The starting design is a 66-residue minibinder that lays its second helix across a WYL domain-containing protein from Isoalcanivorax pacificus.

Target sequence: MVHAREDLACSFESLAVCELNTEVLRPILQARREGKRVDIQYASLSSPEPEYRVIQPHTVVHSAYRWHVRVWCEKNGEFRDFVLSKISESTGITLPATHCANQNEAWNASVTLTLIPAPGLSRAQKAVIAGDYGLKNMQLSIPTRGALVSYVLQQLRVDSSPRERSPEAQQVVVKNRDKVARWLIDAG

Starting design: MIEEALARIRALAEKNGVPPFDLENPGQSKKERKALIKIRLEFLRKVQRIEDEDDEEERRRRRRRR

Predicted complex (target, then binder):
Amino acid sequence: MVHAREDLACSFESLAVCELNTEVLRPILQARREGKRVDIQYASLSSPEPEYRVIQPHTVVHSAYRWHVRVWCEKNGEFRDFVLSKISESTGITLPATHCANQNEAWNASVTLTLIPAPGLSRAQKAVIAGDYGLKNMQLSIPTRGALVSYVLQQLRVDSSPRERSPEAQQVVVKNRDKVARWLIDAG
Amino acid sequence: MIEEALARIRALAEKNGVPPFDLENPGQSKKERKALIKIRLEFLRKVQRIEDEDDEEERRRRRRRR
Repeated sequence: MVHAREDLACSFESLAVCELNTEVLRPILQARREGKRVDIQYASLSSPEPEYRVIQPHTVVHSAYRWHVRVWCEKNGEFRDFVLSKISESTGITLPATHCANQNEAWNASVTLTLIPAPGLSRAQKAVIAGDYGLKNMQLSIPTRGALVSYVLQQLRVDSSPRERSPEAQQVVVKNRDKVARWLIDAG
Repeated sequence: MIEEALARIRALAEKNGVPPFDLENPGQSKKERKALIKIRLEFLRKVQRIEDEDDEEERRRRRRRR
């Protein structure tokens, strides 16, 4: 639907278009602001039948080209993210939330990702990668939150899965993988 | 100019509880960064509009009760 846009439009506008239903979003934002709960209907590729669950939202995040809400999920008894565009219904619940952002360990953990060119690359290839990623002294350090590690790696096209992909496909790898491993969650 | 846009995004993000992290990702191209700034501004304006509508509705309810 975007026609008269300039050179920015075709690539980034197709990536950027995220149509969020205001009536779904409103109860979630209200619950976050008021410290209350919300009942949502959610479906994903791994669980395509819509299911209801009560959540206690604390933060809205844009990462990996999608908007997420970070919540305490009462069904699972854990903090997790839900993709806002996959929520089909939301209904506010007047009960006060029992969990908040300061209890979310992953959200409050400070970590630094250290990225380097893949070791199997030639010197010339590493120089190209250094230019492309803006590496200094052949590395890039990104301070972030534990909860955001997987999203940052996904956005940079770095293997974020618990198991290693084919090494030939990797341009950049995590140098300090041991120190950030607990935050490397396969986000299916 | 770009610093002004970033400051505005940070202010809106803080007001609405949205972390501004993506703006500090140095692995992004300049074109990609500009697109993400636009997306974030559009979303934050939508959030602000929802909050404004909710505030207006609450004020109407108070006047009707009085």

Every structure and binding outcome here comes from computation rather than measurement.

Along that helix, binder F43 rests against target L20, V60 and W67, while binder I50 meets target T22, L25, R26 and L29. Farther on, the binder's acidic E51, E53 and D54 form salt bridges with the target's R26 and R33. The loop between the binder's helices also reaches the target, through its prolines P19 and P26. Each candidate makes one change to the parent sequence, meaning the best design so far, and is compared with it.

## Candidate 1: R40F

Problem: Binder R40, in the second helix, only grazes target H62 and W67. True or false: R40F changes predicted binding very little.

Solution: False; predicted binding improves greatly, and R40F enters the parent sequence. The phenylalanine settles against both target rings. In the loop, binder F21 gains contact with target S63 and L148, and binder D22 with target H62. A flat, nonpolar ring probably suits this aromatic patch better than a flexible, charged chain.

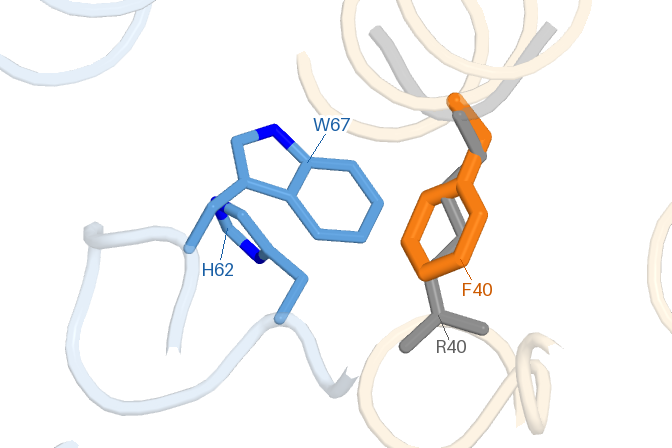
R40F beside target H62 and W67, with the old side chain gray, the new one orange and target residues blue. The close-ups each come from a single predicted structure, whose polar contacts are dashed; some don't hold up in repeat predictions, and the text doesn't count them.

## Candidate 2: N25I

Problem: Binder N25, in the loop, hydrogen-bonds to target Q155. With N25I, is binding tightened or loosened?

Solution: Tightened, according to the prediction, so N25I is carried forward. Isoleucine lies against target V152, Q155 and L156, and binder Q28 now hydrogen-bonds to that glutamine. The loop seems to benefit from covering nonpolar surface while a neighbor takes over the polar role.

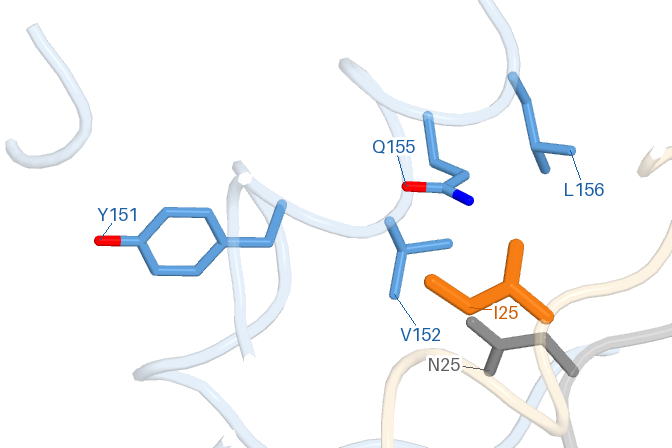
N25I with target Y151, V152, Q155 and L156.

## Candidate 3: N16S

Problem: Binder N16, in the first helix, hydrogen-bonds through its backbone to target R32. Gain, loss or no change from N16S?

Solution: No appreciable change is predicted, and the parent sequence stands. Serine makes the same bond, which presumably needs no particular side chain.

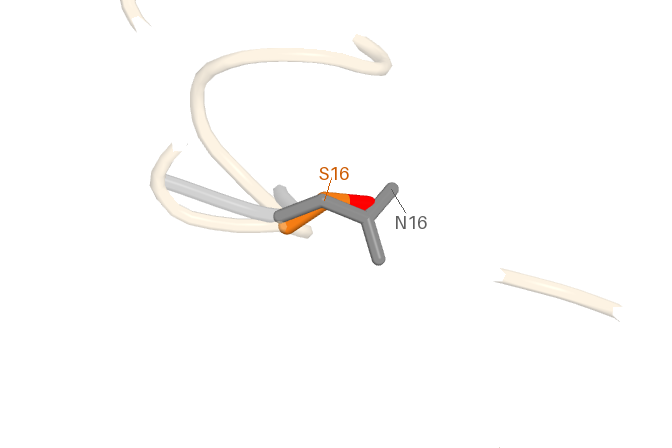
N16S, with no target residue near enough to show.

## Candidate 4: F40V

Problem: Binder F40 leans on target H62 and W67. What happens to binding in the F40V variant?

Solution: It is expected to go down, so F40 stays. Valine still touches target W67 but loses H62. Being nonpolar is apparently insufficient here without the ring's reach and breadth.

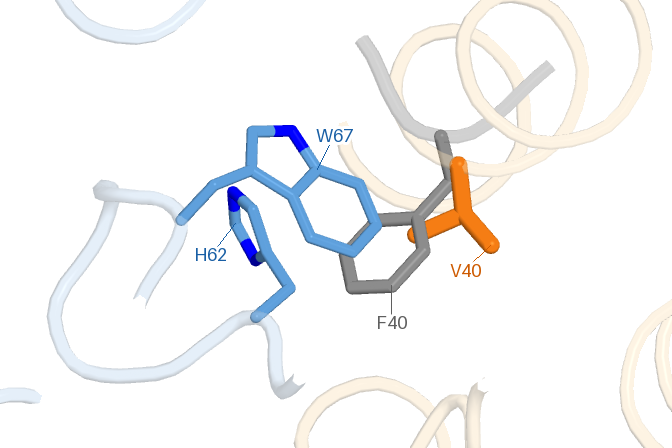
F40V next to target H62 and W67.

## Candidate 5: L36N

Problem: Binder L36, in the second helix, lightly brushes target H62 and Q155. What's L36N likely to do to binding?

Solution: Diminish it sharply, the prediction says, and L36 is retained. Asparagine brushes the same residues, while binder Q28 loses its hydrogen bond to target Q155. The contacts hardly explain so large a drop; perhaps a polar amide is costly in a partly sheltered spot.

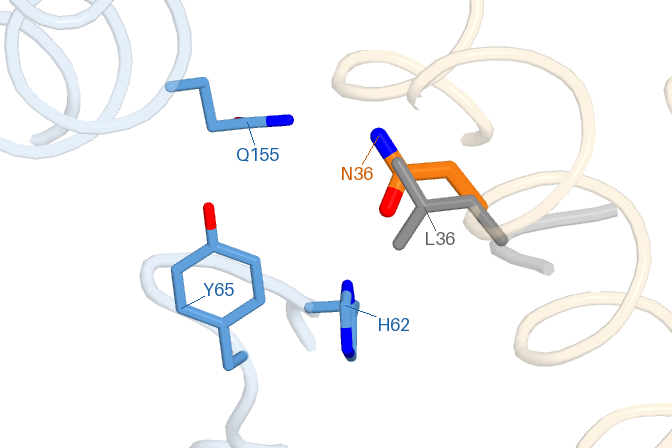
L36N among target H62, Y65 and Q155.

## Candidate 6: I39M

Problem: Binder I39, in the second helix, sits against target A16, H62 and W67. True or false: I39M makes little difference to predicted binding.

Solution: False; predicted binding deteriorates, and the change is dropped. Of those target partners, methionine keeps only H62. Its longer, unbranched chain may fit the space less snugly than isoleucine does.

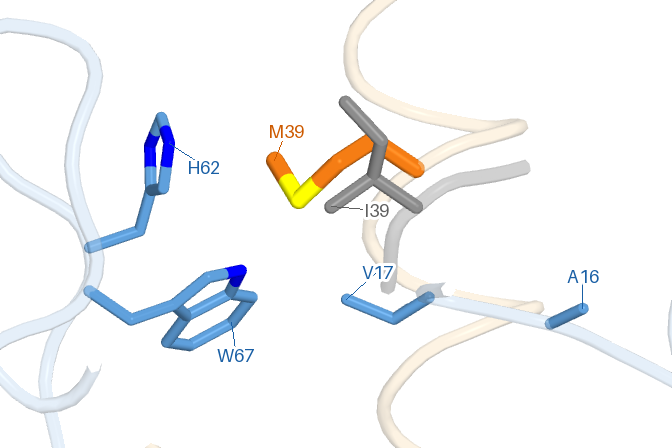
I39M with target A16, V17, H62 and W67.

## Candidate 7: I39G

Problem: I39G removes that same binder side chain from beside target A16, H62 and W67. Is binding tightened or loosened?

Solution: Loosened, by the look of the model, so I39 remains. Glycine merely skims target L15 and V17. It probably leaves a gap, and it also tends to destabilize helices. Taken with methionine, this suggests that both bulk and shape matter here.

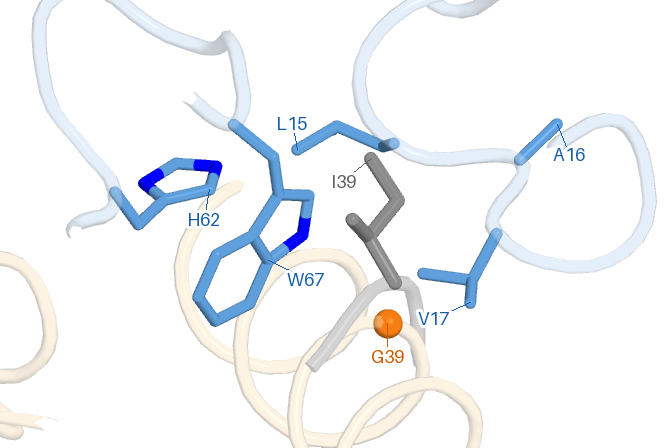
I39G with target L15, A16, V17, H62 and W67.

## Candidate 8: F43Y

Problem: Binder F43, in the second helix, nestles among target L20, L25, V60, W67 and L84. Gain, loss or no change from F43Y?

Solution: A large predicted loss, and F43 stays. The variant cannot be placed reliably on the target, so its contacts are unknown. Tyrosine adds only a hydroxyl, but this greasy pocket plausibly offers it neither room nor a hydrogen-bond partner.

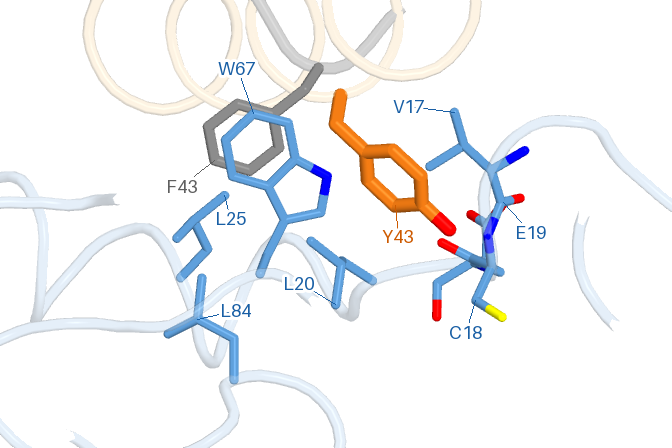
F43Y overlaid on the parent's pose, with target V17, L20, L25, W67 and L84 among the residues shown.

## Candidate 9: F40E

Problem: Return to binder F40, resting on target H62 and W67. What happens to binding in the F40E variant?

Solution: Computed binding goes down, and phenylalanine is kept. Glutamate touches target W67 alone, binder D22 loses its hydrogen bond to target H62, and other loop contacts shift. Arginine, valine and glutamate all lack firm contact with that histidine, suggesting that phenylalanine's advantage lies in spanning both target rings.

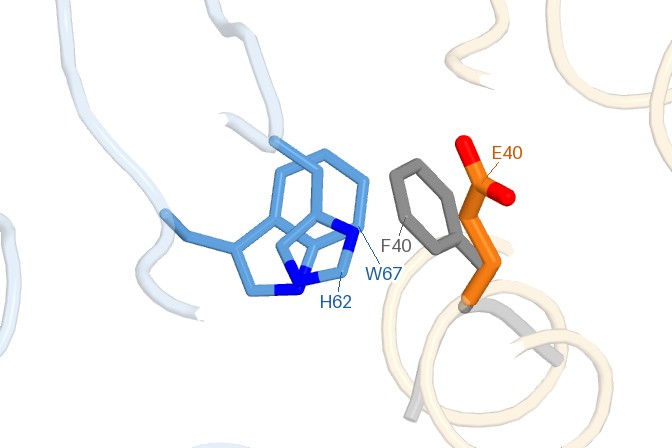
F40E beside target H62 and W67.

## Candidate 10: D54E

Problem: Binder D54, in the second helix, forms salt bridges with target R26 and R33 and a hydrogen bond with target Q30. What's D54E likely to do to binding?

Solution: Next to nothing is predicted, so D54 stays. Glutamate keeps the bond to target Q30 and lies against R33, but gives up the salt bridges and approaches the like charge of target E34. This edge of the interface appears forgiving about exact charge pairing.

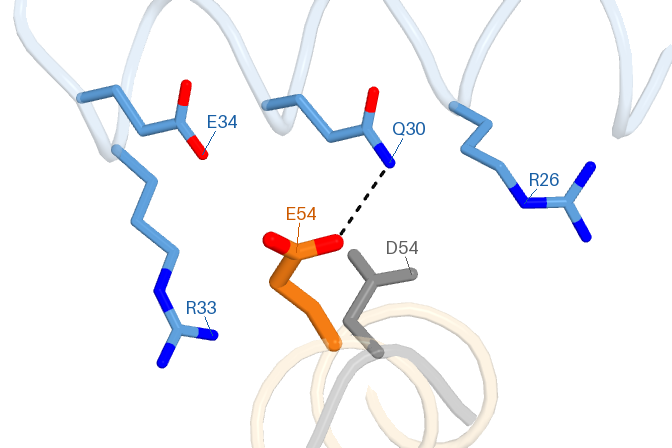
D54E with target R26, Q30, R33 and E34.

## Candidate 11: V18Q

Problem: Binder V18, in the loop, touches target W67. True or false: V18Q leaves predicted binding much as it is in the parent sequence.

Solution: False; predicted binding deteriorates severely, and the change is discarded. Glutamine contacts target V61 instead, and the loop rearranges its hold: binder G17, P19 and F21 lose contacts with target R32, T59 and V61, respectively. New contacts arise near target D132 and Y133, but seemingly cannot repay the loss of a nonpolar group beside the tryptophan.

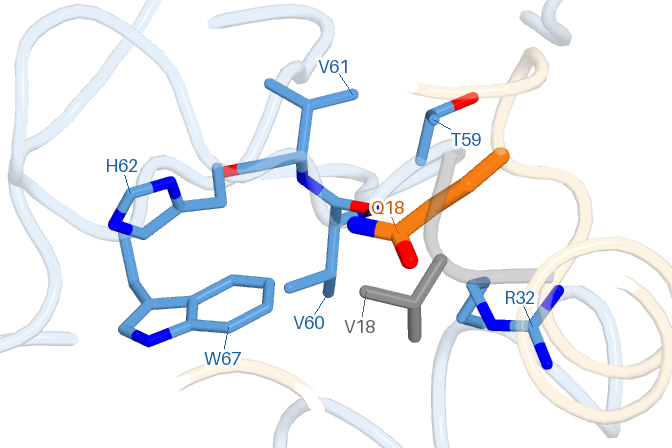
V18Q with target R32, T59, V60, V61, H62 and W67.

## Candidate 12: K38M

Problem: Binder K38, in the second helix, has no lasting target contact in the parent sequence. With K38M, is binding tightened or loosened?

Solution: Seemingly neither, as modelled, and the parent sequence is unchanged. Methionine finds no stable partner either, so its nonpolar surface probably has nothing to cover.

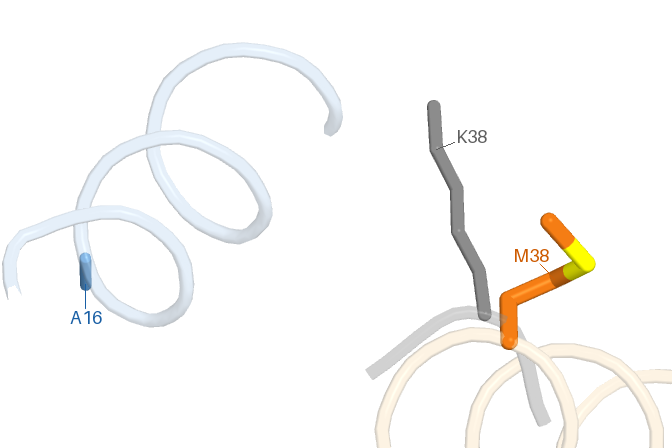
K38M near target A16.

## Candidate 13: V18I

Problem: Consider binder V18 again, against target W67. Gain, loss or no change from V18I?

Solution: A predicted gain, and V18I joins the parent sequence. Isoleucine keeps target W67 and also reaches V60. Its extra carbon likely fills spare room while preserving the branched, nonpolar character that glutamine lacks.

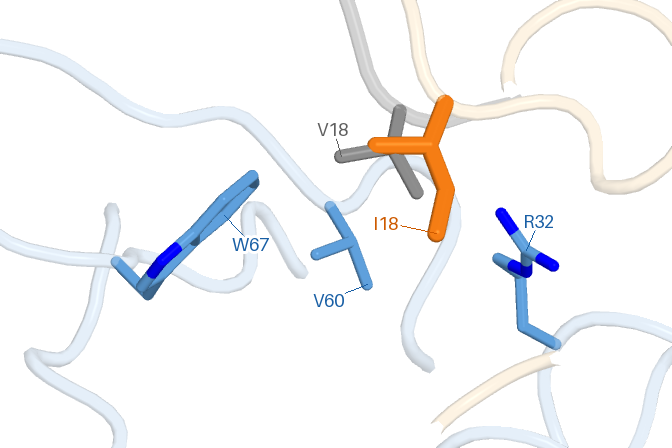
V18I with target R32, V60 and W67.

## Candidate 14: D22S

Problem: Binder D22, in the loop, hydrogen-bonds to target H62 and touches both it and target Q155. What happens to binding in the D22S variant?

Solution: It is expected to stay put, and D22 is kept. Serine hydrogen-bonds to the side chain and backbone of target H62, and its own backbone bonds to target Q155. A small polar group may suffice, charged or not, and extra hydrogen bonds need not help when they replace bonds to water.

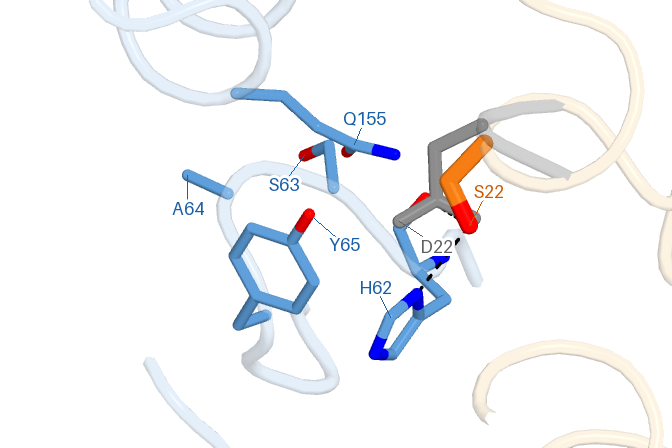
D22S with target H62, S63, A64, Y65 and Q155.

## Candidate 15: K46Q

Problem: Binder K46, in the second helix, hydrogen-bonds to target T22 and the backbone of target L20. What's K46Q likely to do to binding?

Solution: Likely nothing, going by the prediction, so K46 remains. Glutamine preserves those bonds and adds contact with target E19 and L25. Hydrogen bonding seems to matter more here than positive charge.

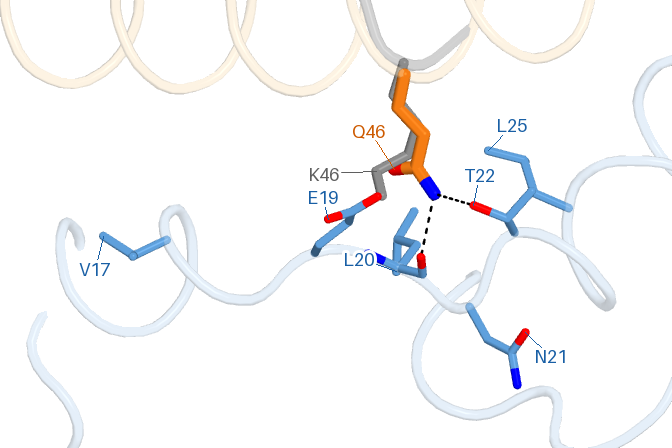
K46Q with target V17, E19, L20, N21, T22 and L25.

## Candidate 16: A35R

Problem: Binder A35, in the second helix, now makes no consistent contact with the target. True or false: A35R changes predicted binding very little.

Solution: True, and the change is not adopted. Arginine also finds no regular partner, perhaps because it stays out in the solvent.

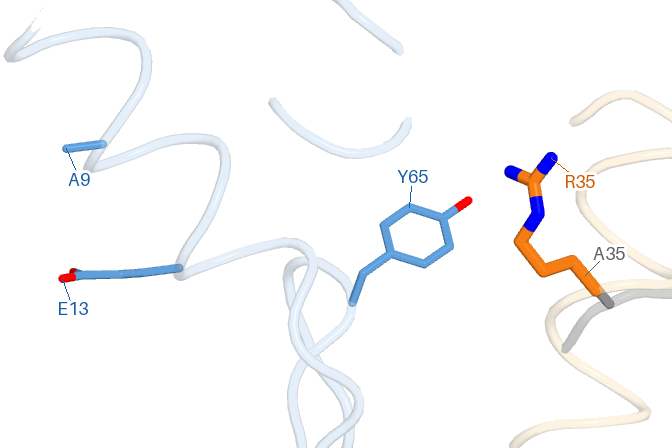
A35R near target A9, E13 and Y65.

## What this target wants from a binder

The best design overall is V18I/N25I/R40F. It is predicted to bind far better than the starting design, and its interface is modelled with confidence.

Final sequence: MIEEALARIRALAEKNGIPPFDLEIPGQSKKERKALIKIFLEFLRKVQRIEDEDDEEERRRRRRRR

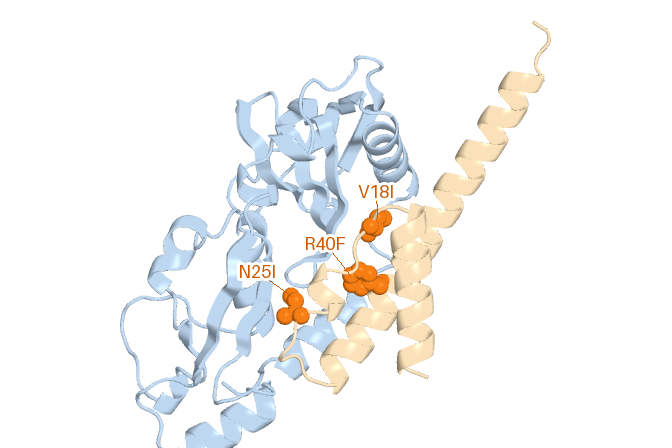
The whole final complex, with the target pale blue, the binder pale orange and the V18I/N25I/R40F side chains as orange spheres.

The predictions favor a closely fitted nonpolar core around target W67. On the binder's second helix, that means phenylalanine at 43 for the leucine-rich pocket, phenylalanine at 40 across target H62 and W67, isoleucine at 39, and leucine at 36, which ends up against target Y65. In the binder's loop, they favor isoleucine at 18 for target V60 and W67, and at 25 for target V152 and L156. Binder F21, P26, V47 and I50 extend the nonpolar contact, though no candidate tests them.

The polar positions appear more flexible. Binder 22 accepts aspartate or serine, 46 lysine or glutamine, and 54 either acid, each keeping a hydrogen bond to the target. Binder E51 and E53 supply further, untested pairings with target R33 and R26. The changes tried at binder 16, 35 and 38 make little predicted difference.

The predictions argue against polar amides at binder 18 and 36, a hydroxyl on the ring at 43, a small or charged residue at 40, and glycine or methionine at 39. Across this core, they favor side chains that match the target's shape as well as its nonpolar chemistry.